Designing a minibinder against ArsC

The target is the bacterial protein ArsC.

Target sequence: MKKVMFVCKRNSCRSQMAEGFARTLGEGKIVVTSSGLEASRVHPTAIQVMDEIGIDISNQTSDPLSNFQAEDYDAVISLCGCGVNLPEDWVIQEVFEDWQLDDPDGQPLETFHRVRDEIKVRVQALIDALS

Starting binder sequence: SRKRRMRDFKRELQHETIDEVERLGYEDDEEKAAATFDRVYERMKRGGGMRLSRRKVRRLRRQFRFYFRRWLHQRNQ

Modelled complex:
Amino acid sequence: MKKVMFVCKRNSCRSQMAEGFARTLGEGKIVVTSSGLEASRVHPTAIQVMDEIGIDISNQTSDPLSNFQAEDYDAVISLCGCGVNLPEDWVIQEVFEDWQLDDPDGQPLETFHRVRDEIKVRVQALIDALS
Amino acid sequence: SRKRRMRDFKRELQHETIDEVERLGYEDDEEKAAATFDRVYERMKRGGGMRLSRRKVRRLRRQFRFYFRRWLHQRNQ
């Protein structure tokens, strides 16, 4: 199975939602991890909006990218436009994409919903391309 | 392993292409930089490097454009 890393700046909103979708939609197809350039916490509003669609991310963790080895991964997705700040080993992957999604932190709930829904579409397409 | 070999080949290809772009003075022209990628790939393939499918070459060319922009960003910090 292909191993996928989702990265954003703090691993709190976008990468956590991506992990939740990828674990659910990619069950049995891919192995999923998420991380951040800095570790923080899973954002409560991210937990809320994912729960609204039946996906529980409350037990996910926020971890720094430095805890992981790039050679263990097959696909690396930056969600925040932070690919320019990633170490080279993470960018030089067979599959690397930089999605540059809006940061919903500090924004109205409607922004969280919009970003959540965009992440779902992109994660499904990624899973289909990796299969 | 094949995975490590592909990663090493991609790293070499990106680095060789950037070196050539720098030597030719194409830092300000992404299209010339992208064309340089094709020439370097063909050179490395002829020199015993990996032969890749057309789809995989297209993917690597697209990823080179990102890598080139990243390289420029890193230089300017």

All structures and outcomes here are computed predictions, untested by experiment.

1. In the binder's first helix, Arg11 forms salt bridges with target Glu88 and Asp89 and rests against Ile92. Is the Arg11Glu mutant a stronger binder than the starting design, our first baseline? Prediction: No, weaker. No reliable bound arrangement emerges. The likely reason is charge, since glutamate would repel the acidic pair that arginine attracts.

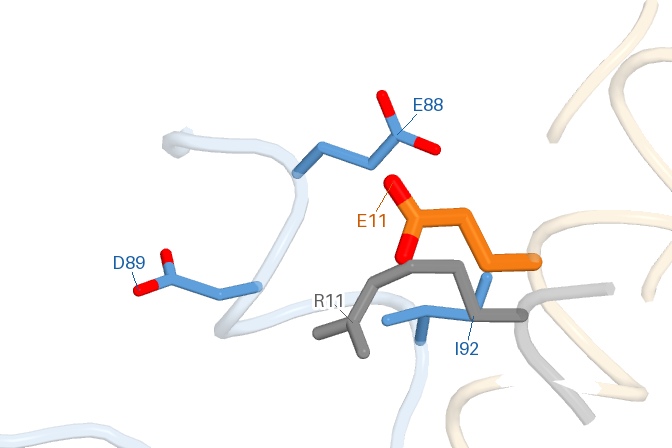
Arg11Glu beside target Glu88, Asp89 and Ile92, with the old side chain gray, the new one orange and target residues blue. These views use one predicted model apiece and draw its polar contacts as dashes; the description keeps to bonds found in a majority of the models.

2. Arg70, in the binder's third helix, lies against target Val84, Glu88 and Val91 and hydrogen-bonds to the Leu86 backbone. Would you expect Arg70Glu to help the binder engage? Prediction: No, it should hinder engagement severely. The binder cannot be placed with confidence. Glutamate cannot donate that hydrogen bond, and it probably repels target Glu88.

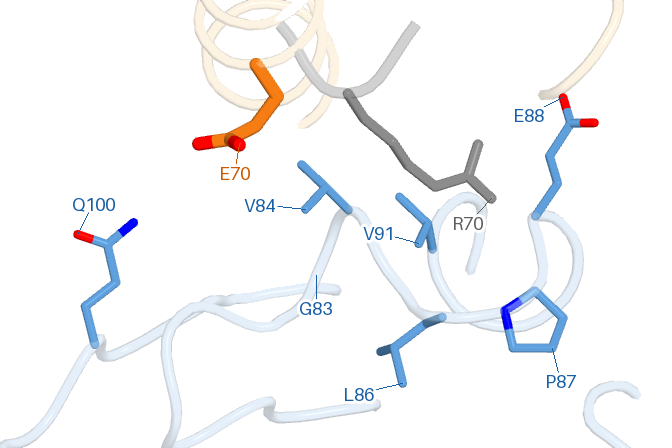
Arg70Glu near target Val84, Leu86, Glu88 and Val91.

3. Thr36, in the binder's second helix, has no consistent contact with ArsC. How does the Thr36Val mutant bind compared with the baseline? Prediction: Much as the baseline does. Valine finds no partner either, which probably explains the result. Binder Tyr67 loses its contact with target Ile92 at no evident cost.

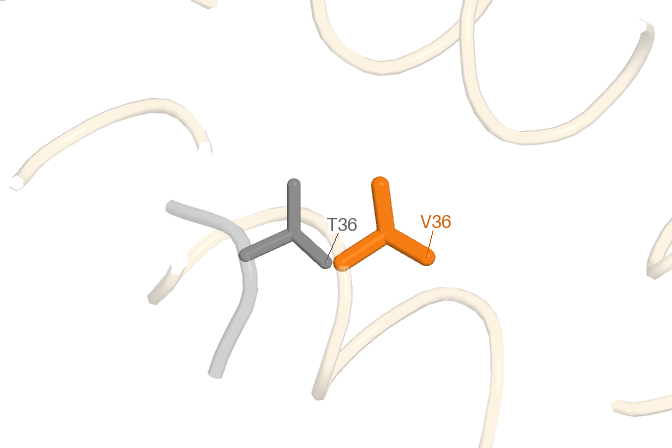
Thr36Val, with no target residue near enough to draw.

4. In the third helix, binder Tyr67 hydrogen-bonds to target Glu88 and presses against both it and Ile92. Does Tyr67Arg improve or worsen binding? Prediction: It worsens it greatly. No dependable model of the complex results. Although arginine could pair with the nearby acid, it apparently cannot replace the packing of an aromatic ring.

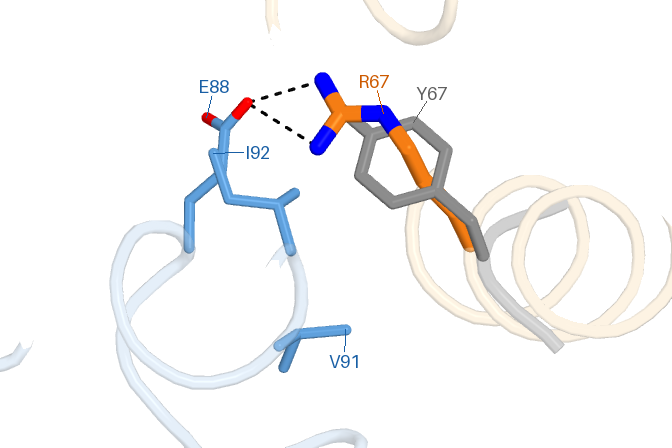
Tyr67Arg beside target Glu88, Val91 and Ile92.

5. Next door, binder Phe66 touches target Gly83, Val84, Val91, Phe96 and Asp98. Is the binder improved by Phe66Val? Prediction: It appears so, and this mutant becomes the baseline. Valine reaches only target Gly83 and Phe96, but binder Gln63 gains packing and a backbone hydrogen bond with target Val91. Binder Arg11 gains packing against target Glu88 while binder Arg70 loses it, and binder Lys10 and Gln74 lose hydrogen bonds to the target backbone. The smaller side chain may let the helix settle more comfortably.

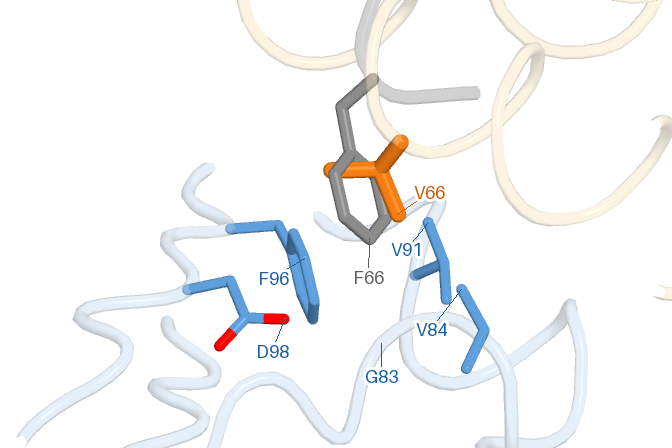
Phe66Val among target Gly83, Val84, Val91, Phe96 and Asp98.

6. Lys56, earlier in the binder's third helix, makes no lasting target contact. Does Lys56Met reduce affinity? Prediction: No, affinity seems steady. Methionine only grazes target Glu94, probably too lightly to matter, and the baseline keeps lysine.

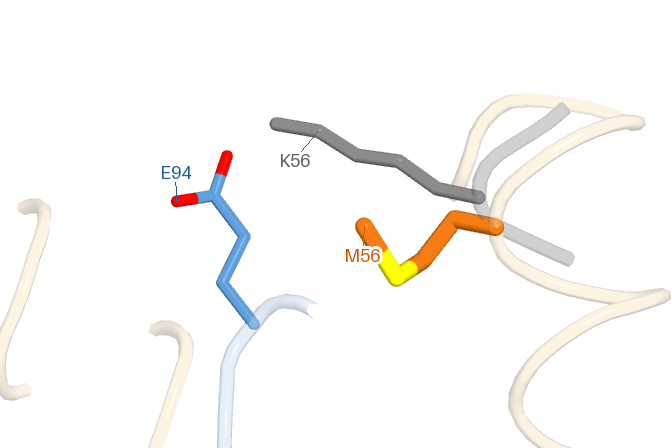
Lys56Met near target Glu94.

7. In the current baseline, Lys10 of the binder's first helix merely brushes target Ile92 and Glu94. Is the Lys10Leu mutant a stronger binder? Prediction: Yes, much stronger, and it becomes the baseline. Leucine nestles against target Gln93 and Glu94, while binder Met6, Gln14 and Gln63 gain contacts with target Glu94, Ile92 and Phe96, respectively. In exchange, binder Arg11 lets go of target Glu88, and binder Gln63 of target Ile92. A nonpolar side chain plausibly fits better than a loosely engaged lysine, as even polar residues offer carbon atoms for packing.

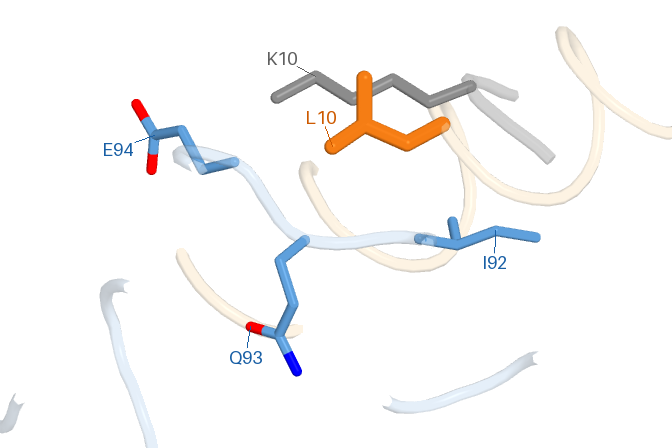
Lys10Leu beside target Ile92, Gln93 and Glu94.

8. Binder Arg70 still meets target Val84 and Glu88 and bonds to the Leu86 backbone. Would you expect Arg70Val to help engagement? Prediction: No, it should hinder it badly. No trustworthy binding mode is found. Since neutral valine fares poorly along with glutamate, repulsion alone is an unlikely explanation. Arginine's reach, positive charge and hydrogen bonding may all contribute.

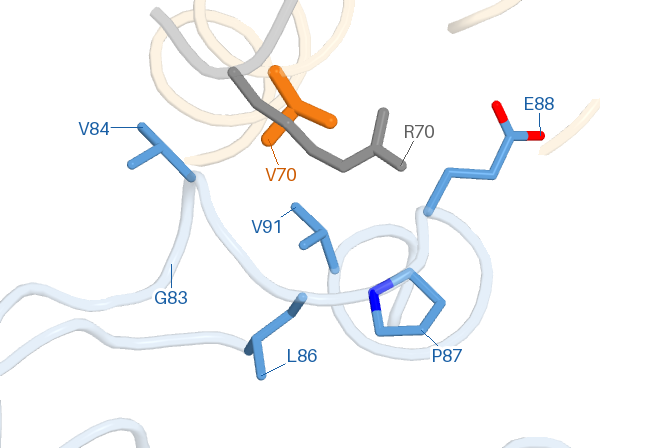
Arg70Val near target Val84, Leu86, Glu88 and Val91.

9. With Leu10 in place, binder Lys56 now forms a salt bridge with target Glu94. How does the Lys56Met mutant compare with this baseline? Prediction: It binds about equally well. Methionine lies against the same glutamate, and binder Leu10 loses contact with target Gln93. Packing may compensate for the salt bridge, or neither may contribute much. Lysine stays.

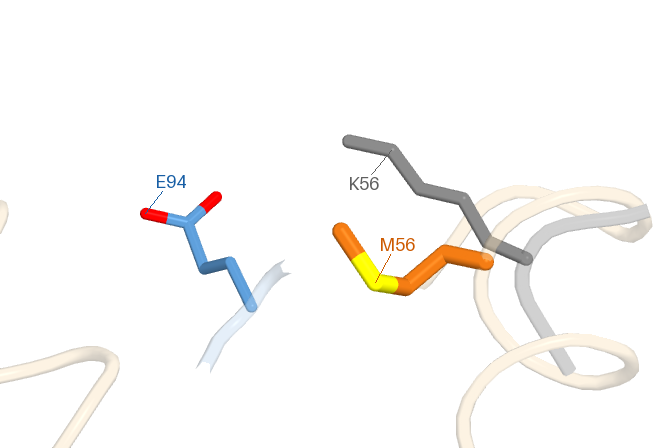
Lys56Met beside target Glu94.

10. In the first helix, binder Arg7 touches target Glu71 and hydrogen-bonds to the Tyr73 backbone. Can you tell whether Arg7Gln improves or worsens binding? Prediction: Neither; it looks neutral. Glutamine bonds to the backbone of target Ile92 instead, apparently an even trade, and the mutation is not kept.

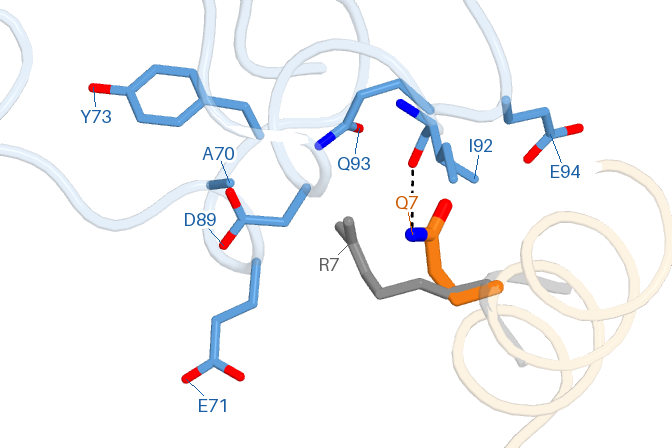
Arg7Gln with target residues including Glu71, Tyr73 and Ile92.

11. Binder Leu10 sits against target Gln93 and Glu94. Is the binder improved by Leu10Ile? Prediction: It appears so, and isoleucine enters the baseline. It keeps the contact with target Glu94 and exchanges Gln93 for Ile92. The two side chains are the same size, so shape is the likely cause: branching nearer the backbone may present isoleucine to a more hydrophobic partner.

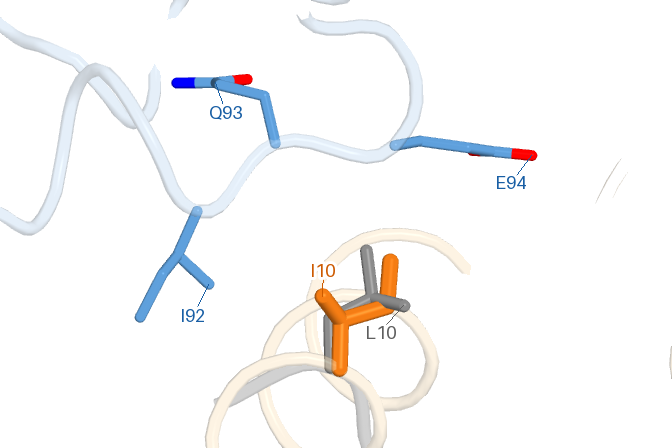
Leu10Ile beside target Ile92, Gln93 and Glu94.

12. Farther along the first helix, binder His15 hydrogen-bonds to target Glu88. Does His15Lys reduce affinity? Prediction: No, affinity seems unchanged. Lysine makes a salt bridge with that same glutamate, suggesting that either polar interaction serves. The baseline retains histidine.

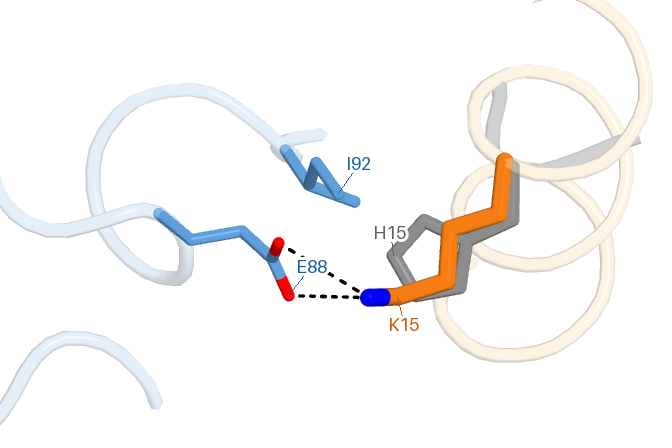
His15Lys near target Glu88 and Ile92.

13. Binder Tyr67 now rests on target Glu88, Val91 and Ile92, still hydrogen-bonding to the glutamate. Would you expect Tyr67His to help engagement? Prediction: No, it should hinder it. Histidine touches target Glu88 and Ile92 but lacks the hydrogen bond and the Val91 contact. Binder Ile10 also loses target Ile92, although binder Val66 and Arg70 pick up target Val91 and Pro87, respectively. The penalty is milder than with arginine earlier, perhaps because a smaller ring does part of tyrosine's job.

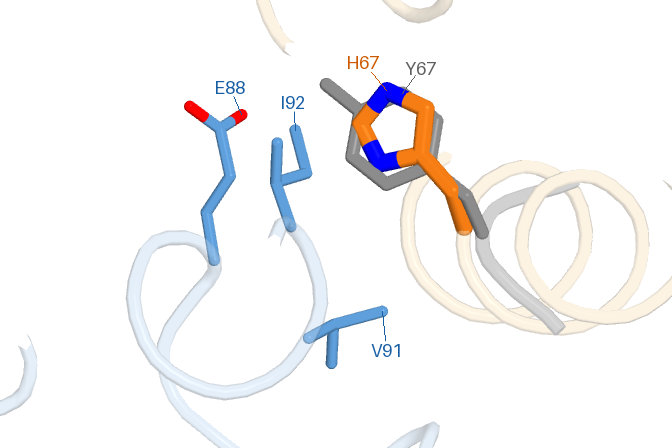
Tyr67His beside target Glu88, Val91 and Ile92.

14. In the third helix, binder Gln63 hydrogen-bonds to the target backbone at Val91 and Gln93 and leans on Val91 and Phe96. Does Gln63Leu improve or worsen binding? Prediction: It worsens it. Leucine preserves the packing but cannot make the hydrogen bonds, and binder Tyr67 slips off target Val91. Covering backbone groups without offering them a polar partner is probably costly.

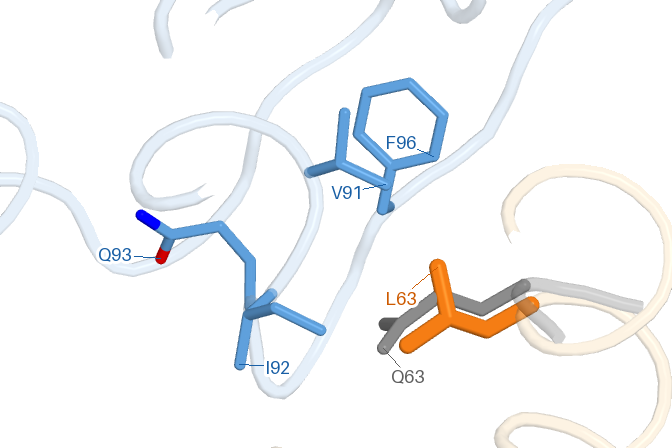
Gln63Leu among target Val91, Ile92, Gln93 and Phe96.

15. Gln14, in the binder's first helix, has only glancing contact with target Ile92. How does the Gln14Lys mutant bind compared with the baseline? Prediction: More weakly. Lysine settles against target Ile92 and bonds to the Val91 backbone, while binder Gln63 loses its bond and packing there. Binder Gln63 and Arg59 now bond to the backbone of target Glu94, with Arg59 leaving target Val95, and binder Arg70 gains target Val91. Lysine may displace Gln63 from a more valuable interaction, though the contacts alone do not settle this.

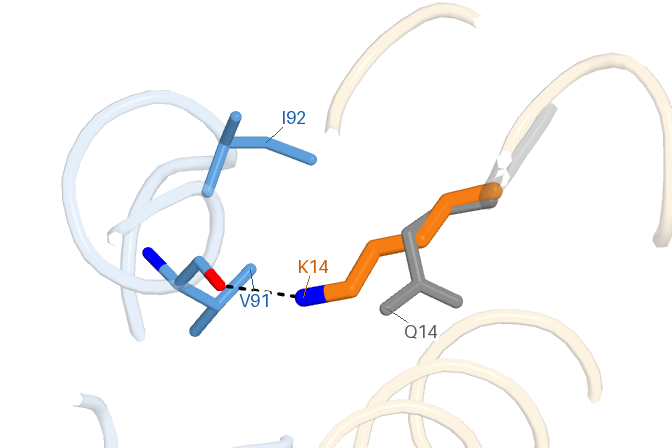
Gln14Lys near target Val91 and Ile92.

16. Binder Lys56 both lies against target Glu94 and forms a salt bridge with it. Can you tell whether Lys56Tyr improves or worsens binding? Prediction: Neither; it looks neutral, so lysine stays. Tyrosine touches the same glutamate and bonds to its backbone. That gain may be offset as binder Ile10 and Arg59 lose packing with target Glu94 and Val95, respectively, and binder Gln63 loses its bond to target Val91.

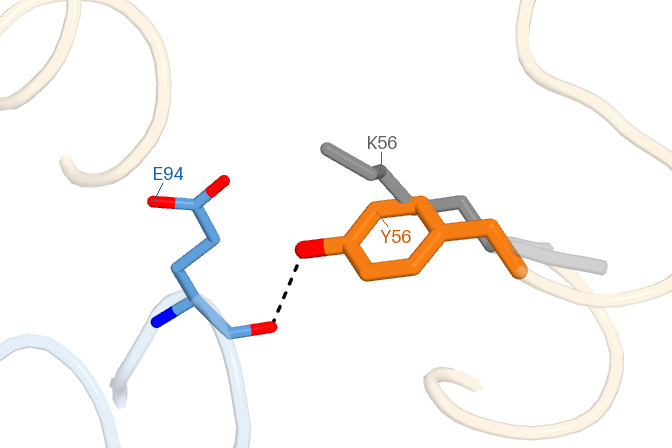
Lys56Tyr beside target Glu94.

The best design overall is Lys10Ile+Phe66Val, with position 10 reached by way of leucine. It is predicted to bind far better than the start, and its interface is modelled with confidence.

Final binder sequence: SRKRRMRDFIRELQHETIDEVERLGYEDDEEKAAATFDRVYERMKRGGGMRLSRRKVRRLRRQFRVYFRRWLHQRNQ

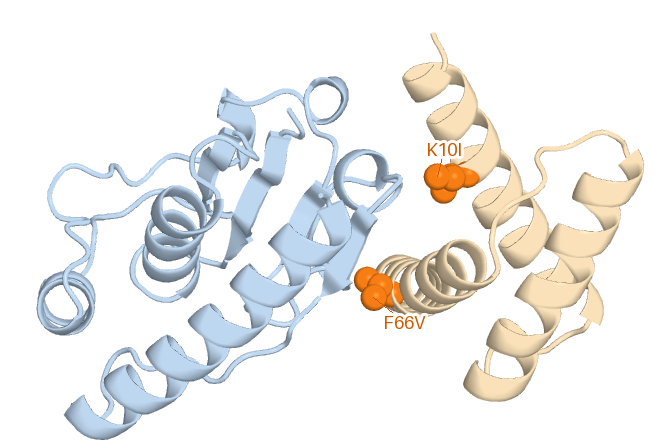
The final complex, with ArsC pale blue, the binder pale orange and the changed side chains, Ile10 and Val66, as orange spheres.

So what does ArsC want from a binder? The predictions favor the binder's first and third helices meeting the target from Gly83 to Phe96, a stretch that mixes acids, nonpolar side chains and accessible backbone. On the binder, they favor Arg11 facing the acidic pair, Gln63 and Arg70 hydrogen-bonding to the target backbone, and Tyr67 supplying both a ring and a hydroxyl. Position 10 does best with a branched nonpolar side chain, isoleucine ahead of leucine, and position 66 with compact valine rather than phenylalanine. Binder positions 7, 15, 36 and 56 tolerate the replacements tried.

The predictions argue against glutamate at binder position 11 or 70, valine at 70, arginine or histidine at 67, leucine at 63 and lysine at 14. Even on this acidic surface, added positive charge is not enough to improve predicted binding; shape and well-placed hydrogen bonds appear to matter more.